Mutating a minibinder against a Kineococcus CsgD family regulator

Target, a DNA-binding CsgD family transcriptional regulator from Kineococcus: MSSPDLGLHALAARVRSEGLVRAQVGDTRLVCLTEDAFERLTGRSSGDHVRENPSPAVHLTPREVQALRLVAGGLTAAETAAVLGVAVNTVSQHLVGARRKYGVSSTRAAVERARRDGAL

Starting binder, 79 residues: SMSAADMQKLIEKHKEEIRASKKVPESEKEARMKILEERLGNLYINRERLRKAHGNLSDEELEKKMISIAEKVANILNQ

Structure prediction before any mutation:
């Protein structure tokens, strides 16, 4: 859509009210969101956003909590595996699960989110 | 696994830290020492998984690593 005059104001209003708008231009599917929402989703913001709405509760499994707590306490994934009696790949899978549930790309960010939420 | 004597020394060290703490209420100290003792007493560190993860460690180096890990776990439990 090359015309900004017709759809952009309405699109912006919808994005503000709904948070995320899906659109299709020809065979191209688009997801439209504010720069603030993009920064929150990608983790690139400075972290200065105040949460106006509580996030949905994140439910970590007991194994995800165990893995995250040990890594937060300074153990490597390999040391964590030795303590838990599992393969290192299993610990890595638990950490991936925790990162996915928090919507973050690093284990450090997952630890920070979990501490903020009281899950650790 | 880590020797029972070394684990017992670690347990007693951290129990004494709880006893001496000015930040832990006196009414909570006994419960915290009991939890620490139970959790560290049941701590198992898989020696062969740890050796595989670190490759060329001698048995002596592996034992030092196991003690270091046990200390990190004790510190986590004391928070």
């Amino acid at each position: 859509m090359s015309s900004p005059d017709l759809g952009l104001h309405a699109l912006a209003a919808r994005v503000r009210s709904e948070g995320l708008v899906r659109a299709q231009v020809g065979d191209t599917r688009l997801v439209c969101l504010t720069e603030d929402a993009f920064e929150r989703l990608t983790g690139r913001s400075s972290g200065d956003h105040v949460r106006e709405n509580p996030s949905p509760a994140v439910h970590l499994t007991p194994r995800e909590v165990q893995a995250l707590r040990l890594v937060a306490g300074g153990l490597t994934a390999a040391e964590t595996a030795a303590v838990l009696g599992v393969a290192v790949n299993t610990v890595s899978q638990h950490l991936v699960g925790a990162r996915r549930k928090y919507g973050v790309s690093s284990t450090r960010a997952a630890v920070e989110r979990a501490r903020r939420d009281g899950a650790l | 696994s880590m020797s029972a004597a070394d684990m017992q020394k670690l347990i007693e060290k951290h129990k004494e830290e709880i006893r001496a703490s000015k930040k832990v209420p006196e009414s909570e100290k006994e419960a915290r020492m009991k939890i620490l003792e139970e959790r560290l007493g049941n701590l198992y560190i898989n020696r062969e998984r740890l050796r595989k993860a670190h490759g060329n460690l001698s048995d002596e180096e592996l034992e030092k690593k196991m003690i270091s890990i046990a200390e990190k776990v004790a510190n986590i439990l004391n928070q």

The site is a largely helical patch of the target, running from Arg69 to Val86, where small and nonpolar residues surround the acidic Glu79. From binder helix 2, Asn46, Arg49 and Leu50 gather around target Ala82. From helix 3, Lys65 and Lys72 form salt bridges with target Glu79, Ile69 leans on it, and Ile76 covers target Arg69, Leu70 and Gly73.

Every structure and every change in binding here is computed, not measured. All mutations are in the binder, and each variant is compared with the parent, the best design up to that point.

With p.Leu43Glu and p.Leu50Met, the binder is predicted to underperform the parent. In the parent, Leu43 grazes target Val83 and Leu50 rests on target Glu79 and Ala82; the variant has no reliable placement. A charge beside valine may be unfavorable, but the methionine could also be responsible.

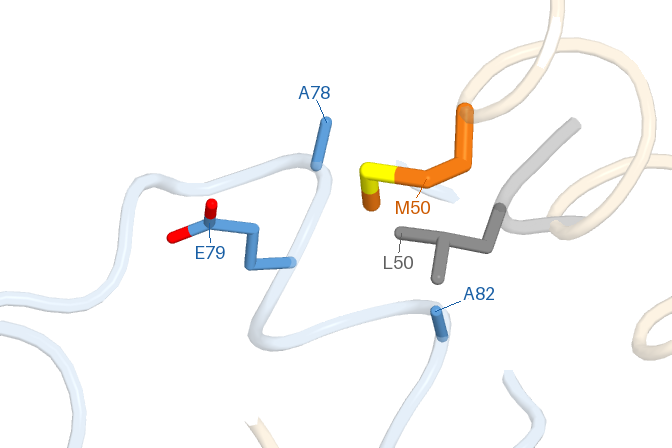
Binder p.Leu50Met near target Ala78, Glu79 and Ala82, with the old side chain gray, the new one orange and target residues blue. In every panel, a dashed line is a polar contact in that particular model; the text counts only contacts that most of the models share.

The predicted binding call for p.Ile45Thr with p.Ile69Pro is a large loss. Ile45 only brushes target Ala82 and Val83, while Ile69 lies against target Glu79. No trustworthy complex emerges. Proline lacks the amide hydrogen that a helix needs, so distortion of helix 3 is a plausible cause.

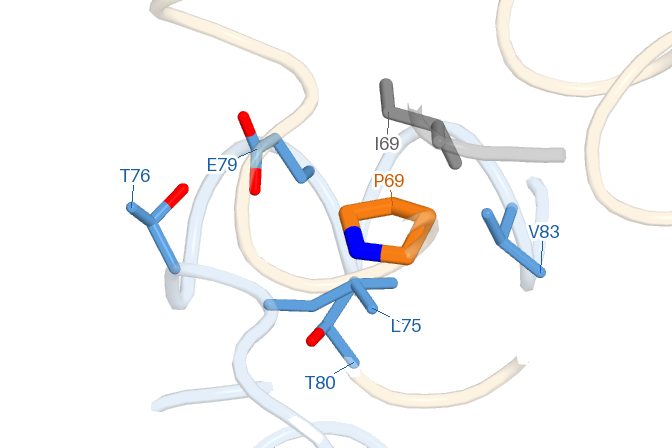
Binder p.Ile69Pro overlaid on the parent pose, with target Leu75, Thr76, Glu79, Thr80 and Val83.

What p.Ile69Ser and p.Ile76Gln do to modelled binding is weaken it sharply. Both put polar groups on the contact face of helix 3, and the binder's position becomes uncertain. Glutamine may cover target Leu70 and Gly73 less well than isoleucine, though this pair cannot separate the two effects.

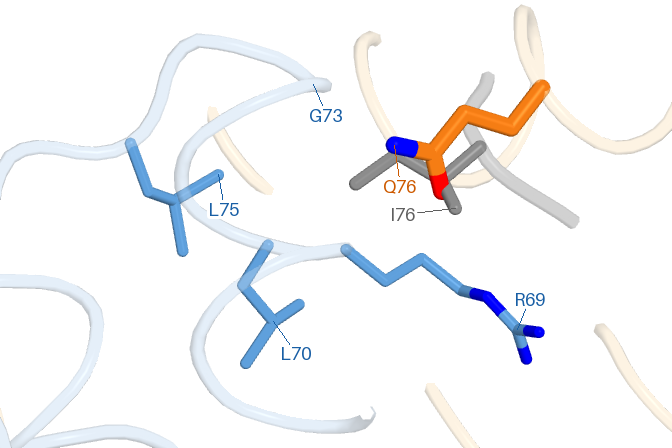
Binder p.Ile76Gln overlaid on the parent pose, with target Arg69, Leu70, Gly73 and Leu75.

Carrying p.Asn46Met and p.Lys72Trp, the binder is predicted to fall far below the parent. Asn46 sits against target Ala82, with a hydrogen bond between their backbones. Lys72 bonds to the backbone of target Gly74, lies along Leu75 and pairs with Glu79. The variant finds no dependable pose, perhaps because a rigid indole cannot reproduce lysine's reach and charge.

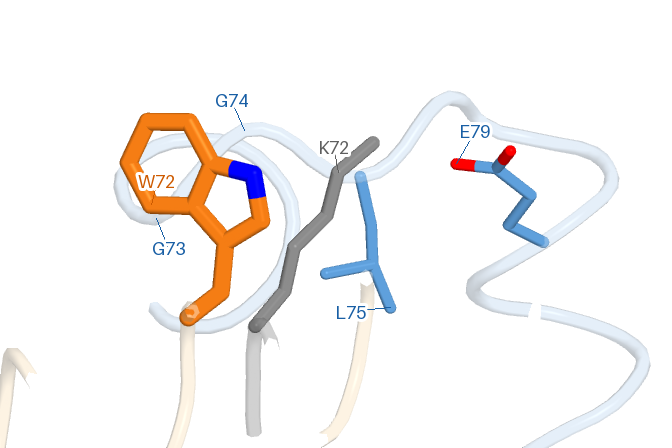
Binder p.Lys72Trp overlaid on the parent pose, with target Gly73, Gly74, Leu75 and Glu79.

For p.Lys65Ile with p.Lys72Phe, the computed call is a heavy loss. Both lysines that pair with target Glu79 become hydrocarbon side chains, and the docking is unresolved. Leaving that carboxylate without a positive partner is probably costly, as may be losing the donor to target Gly74.

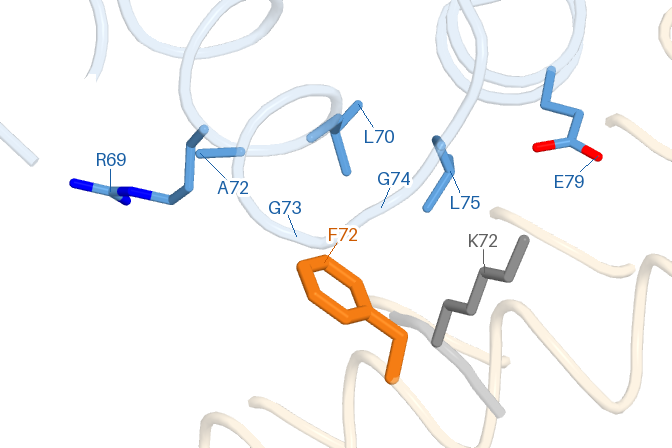
Binder p.Lys72Phe overlaid on the parent pose, with target Arg69, Leu70, Ala72, Gly73, Gly74, Leu75 and Glu79.

The expected effect of p.Tyr44Leu and p.Arg49Lys is to leave binding about as it is. Leu44 skims target Ala82 and Val83 just as tyrosine does. Lys49 keeps arginine's contact with target Ala82 and Val86 but drops the hydrogen bond to the Val86 backbone, and the salt bridge from binder Lys72 to target Glu79 also goes. Neither link appears essential, and the parent stays.

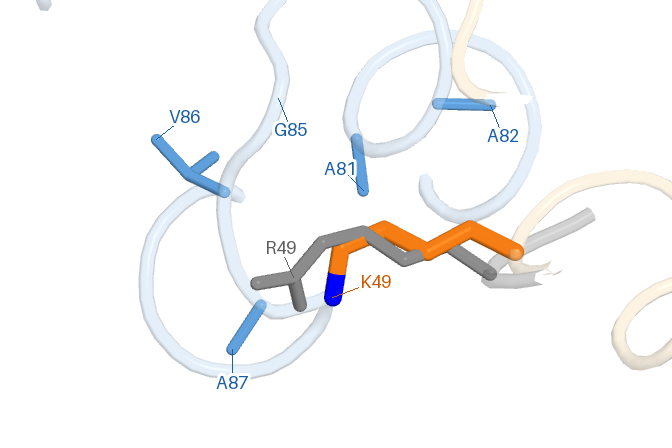
Binder p.Arg49Lys with target Ala81, Ala82, Gly85, Val86 and Ala87.

When p.Leu43Phe accompanies p.Arg49Lys, the binder is predicted to do worse than the parent. It has no convincing placement, so new contacts cannot be read. Since Lys49 is tolerated in the previous variant, suspicion falls on Phe43, whose ring may fit poorly where leucine just reaches target Val83.

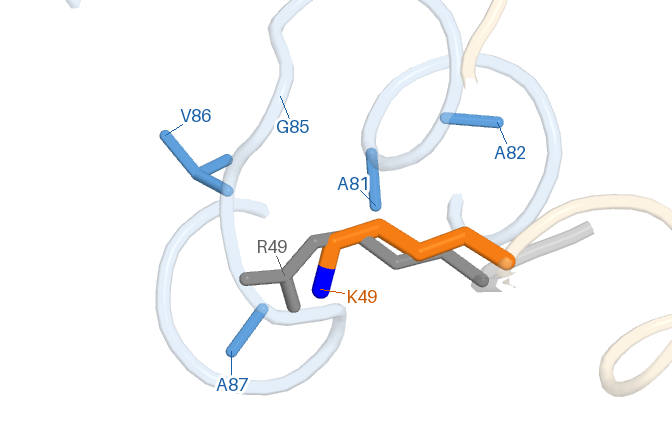
Binder p.Arg49Lys, from the variant with p.Leu43Phe, near target Ala81, Ala82, Gly85, Val86 and Ala87.

The predicted call for p.Met2Phe with p.Ala20Lys is essentially no change. Position 2 lies in a loop and position 20 in helix 1, and neither holds a steady contact with the target before or after. The mutations are not kept.

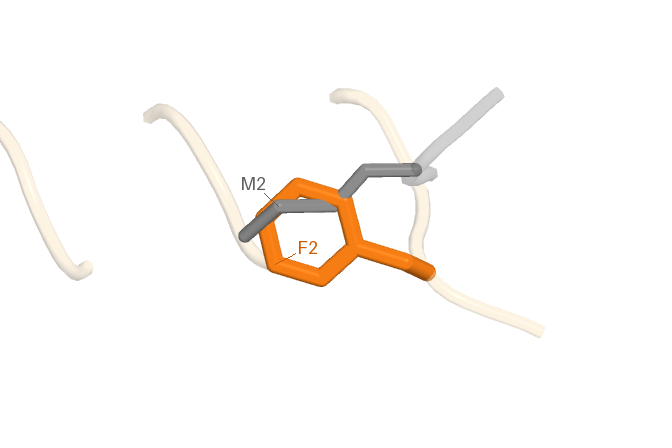
Binder p.Met2Phe, with the parent overlaid on the new pose and no target residue near enough to draw.

What p.Tyr44Lys and p.Ile76Tyr do to computed binding is leave it roughly level. Lys44 remains at the fringe of target Ala82 and Val83. Tyr76 retains contact with target Gly73 while giving up Arg69 and Leu70. A flat ring over glycine's exposed backbone may be an adequate substitute, but the parent is retained.

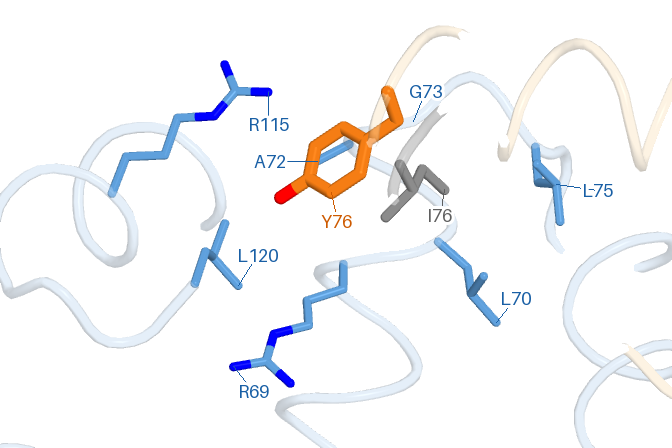
Binder p.Ile76Tyr with target Arg69, Leu70, Ala72, Gly73, Leu75, Arg115 and Leu120.

With p.Glu17Arg and p.Arg49Gln, the binder is predicted to outperform the parent by a wide margin. Gln49 preserves the hydrogen bond to the target Val86 backbone and lies against target Ala81 and Ala82, where arginine lies against Ala82 and Val86. Binder His54 now touches and hydrogen bonds to target Glu79. The shorter, neutral amide may let helix 2 settle better. Position 17, in helix 1, has no lasting target contact either way, yet an indirect contribution cannot be excluded. This variant becomes the parent.

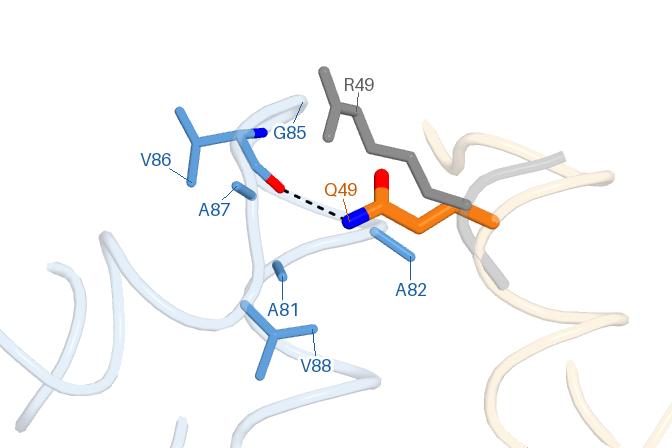
Binder p.Arg49Gln with target Ala81, Ala82, Gly85, Val86, Ala87 and Val88.

The modelled call for p.Lys65Arg with p.Lys72Phe is a large loss. Arginine keeps the charge that faces target Glu79, but phenylalanine cannot supply the side-chain hydrogen bond that Lys72 makes to target Gly74. The binder is not placed with any certainty. An aromatic residue at 72 again accompanies a steep decline, making it the likelier cause.

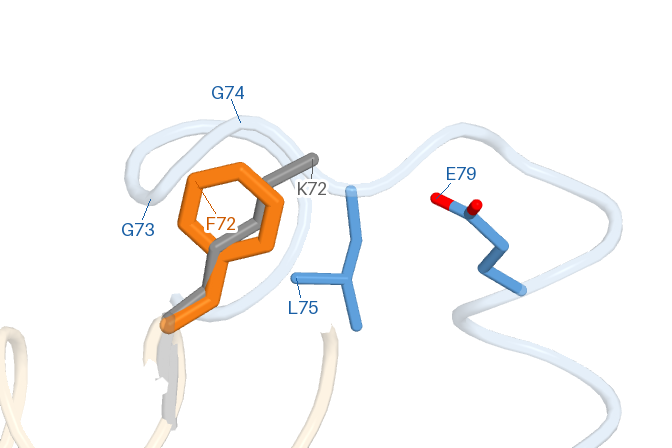
Binder p.Lys72Phe, from the variant with p.Lys65Arg, near target Gly73, Gly74, Leu75 and Glu79.

Together, p.Gln49Ala and p.His54Gly are expected to leave binding much as it is. Ala49 loses the contacts with target Ala81, Ala82 and Val86, and Gly54 loses those with target Glu79. The contacts do not explain this tolerance. It suggests that the earlier gain owes less to these bonds than to removing Arg49 or adding Arg17. The parent keeps Gln49 and His54.

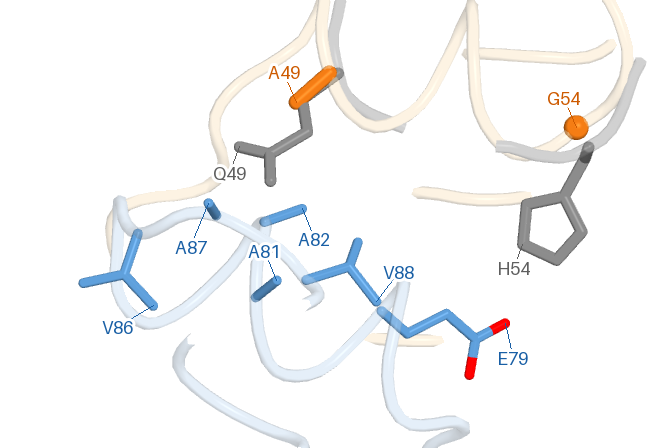
Binder p.Gln49Ala and p.His54Gly with target Glu79, Ala81, Ala82, Val86, Ala87 and Val88.

Given p.Gln49Ser and p.Ile69Leu, the binder is predicted to trail the parent badly. Ser49 reaches only target Ala82. Leu69 adds target Leu75 and Val83 to isoleucine's contact with Glu79, while binder Leu50 and His54 both lose Glu79. Because alanine is tolerated at 49, the differently branched leucine may be disturbing the fit around the glutamate, despite touching more of the target.

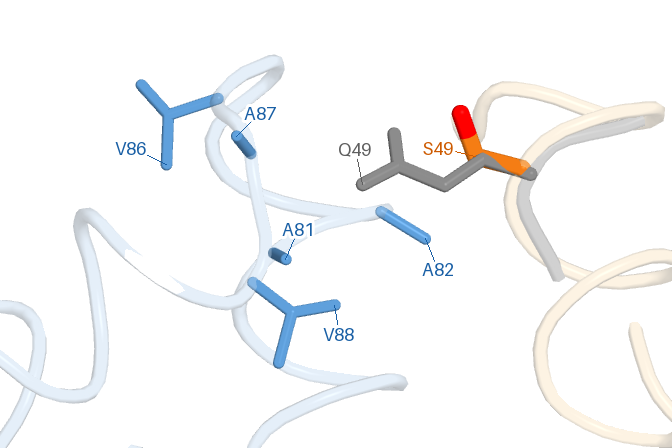
Binder p.Gln49Ser with target Ala81, Ala82, Val86, Ala87 and Val88.

The computed call for p.Tyr44Val with p.Ile69Arg is a severe loss. The binder adopts a different pose, in which neither new residue stays in touch with the target. Arginine might seem a natural partner for target Glu79, but it may be too long for the space that isoleucine occupies. Valine's share is unknown, although position 44 accepts leucine and lysine.

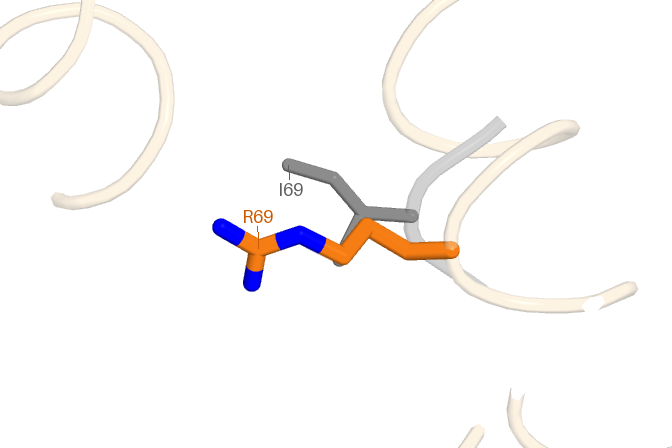
Binder p.Ile69Arg, with the parent overlaid on the new pose and no target residue within drawing distance.

What p.Lys65Arg and p.Ile69Ser do to predicted binding is strengthen it greatly. Arg65 keeps the salt bridge to target Glu79 and also lies against its side chain, while Ser69 replaces a nonpolar contact with a hydrogen bond to the same residue. The pose shifts. Binder Asn42 and Leu43 close on target Val83, with Asn42 bonding to its backbone. Asn46 gives up its backbone-to-backbone bond with target Ala82, and Gln49 leaves target Ala81 and Ala82.

A small hydroxyl beside a guanidinium plausibly suits the carboxylate and lets the helices reseat. Neither mutation earns the credit alone, and each appears earlier in a losing pair, which points more strongly to their partners there, Gln76 and Phe72. Both are carried into the new parent.

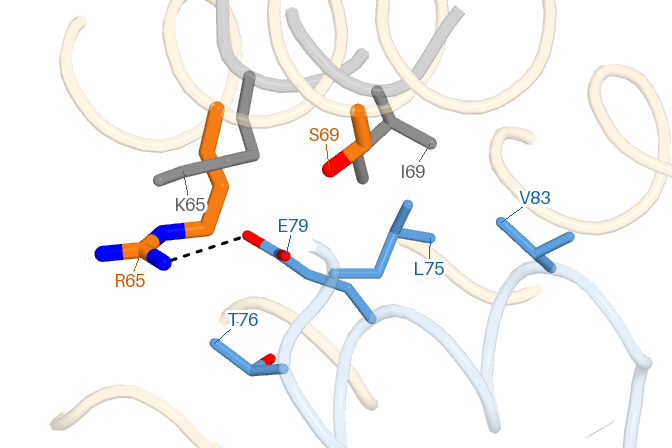
Binder p.Ile69Ser and p.Lys65Arg with target Leu75, Thr76, Glu79 and Val83.

With p.Asn42Leu and p.Ile76Asp, the binder is predicted to perform far worse than the parent. Leucine cannot make asparagine's side-chain bond to the target Val83 backbone, and aspartate brings a charge to the spot over target Leu70 and Gly73. Either could account for the lack of a credible complex, and nearby target Arg69 apparently offers no rescue.

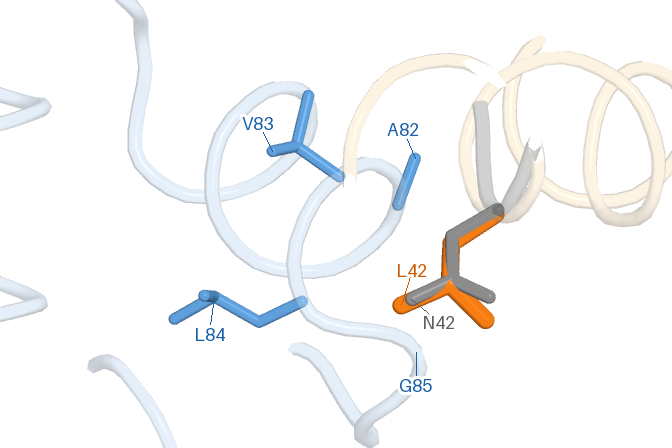
Binder p.Asn42Leu overlaid on the parent pose, with target Ala82, Val83, Leu84 and Gly85.

The predicted call for p.Leu43His with p.Asn46Asp is a large loss. In the parent, Leu43 rests on target Val83, and Asn46 touches target Ala82 and still hydrogen bonds to its backbone. The variant's binding mode is uncertain. Histidine is a more polar neighbor for valine, and aspartate trades an amide donor for a negative charge near backbone carbonyls, so both may contribute.

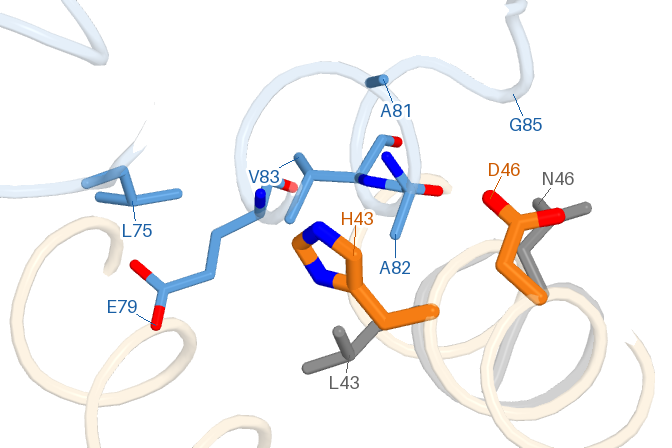
Binder p.Leu43His and p.Asn46Asp overlaid on the parent pose, with target Leu75, Glu79, Ala81, Ala82, Val83 and Gly85.

The best design overall carries p.Glu17Arg, p.Arg49Gln, p.Lys65Arg and p.Ile69Ser. It is predicted to bind far better than the starting binder, and its interface is modelled with confidence.

Final binder: SMSAADMQKLIEKHKERIRASKKVPESEKEARMKILEERLGNLYINREQLRKAHGNLSDEELEKRMISSAEKVANILNQ

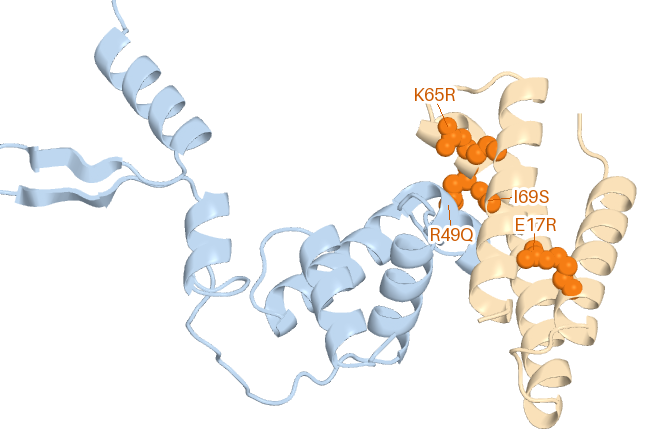
The whole final complex, with the target pale blue, the binder pale orange and the side chains that differ from the start as orange spheres.

The predictions favor a binder that meets target Glu79 with a positive charge and a small hydrogen bond donor, here Arg65 and Ser69 together. They also favor donors for the target's exposed backbone: binder Lys72 at Gly74, Asn42 at Val83 and Asn46 at Ala82. Nonpolar cover completes the interface, with binder Leu43 on target Val83, Val73 on Leu75 and Val83, Leu50 on Ala78 and Glu79, and Ile76 on Arg69, Leu70 and Gly73, where tyrosine also appears acceptable. Binder Arg39, which is never varied, lies against target Leu70 and Val83.

Position 49 seems to suit a neutral residue such as glutamine, although its bond to target Val86 looks dispensable. Binder His54, which ends up on target Thr76 and Ala78, also seems replaceable in the earlier pose, and position 44 appears permissive. The predictions disfavor aromatic rings at binder position 72, glutamine or aspartate at 76, proline, leucine or arginine at 69, and the replacements tried for Asn42, Leu43 and Asn46. Each of these preferences is inferred from paired mutations and may depend on the accompanying change.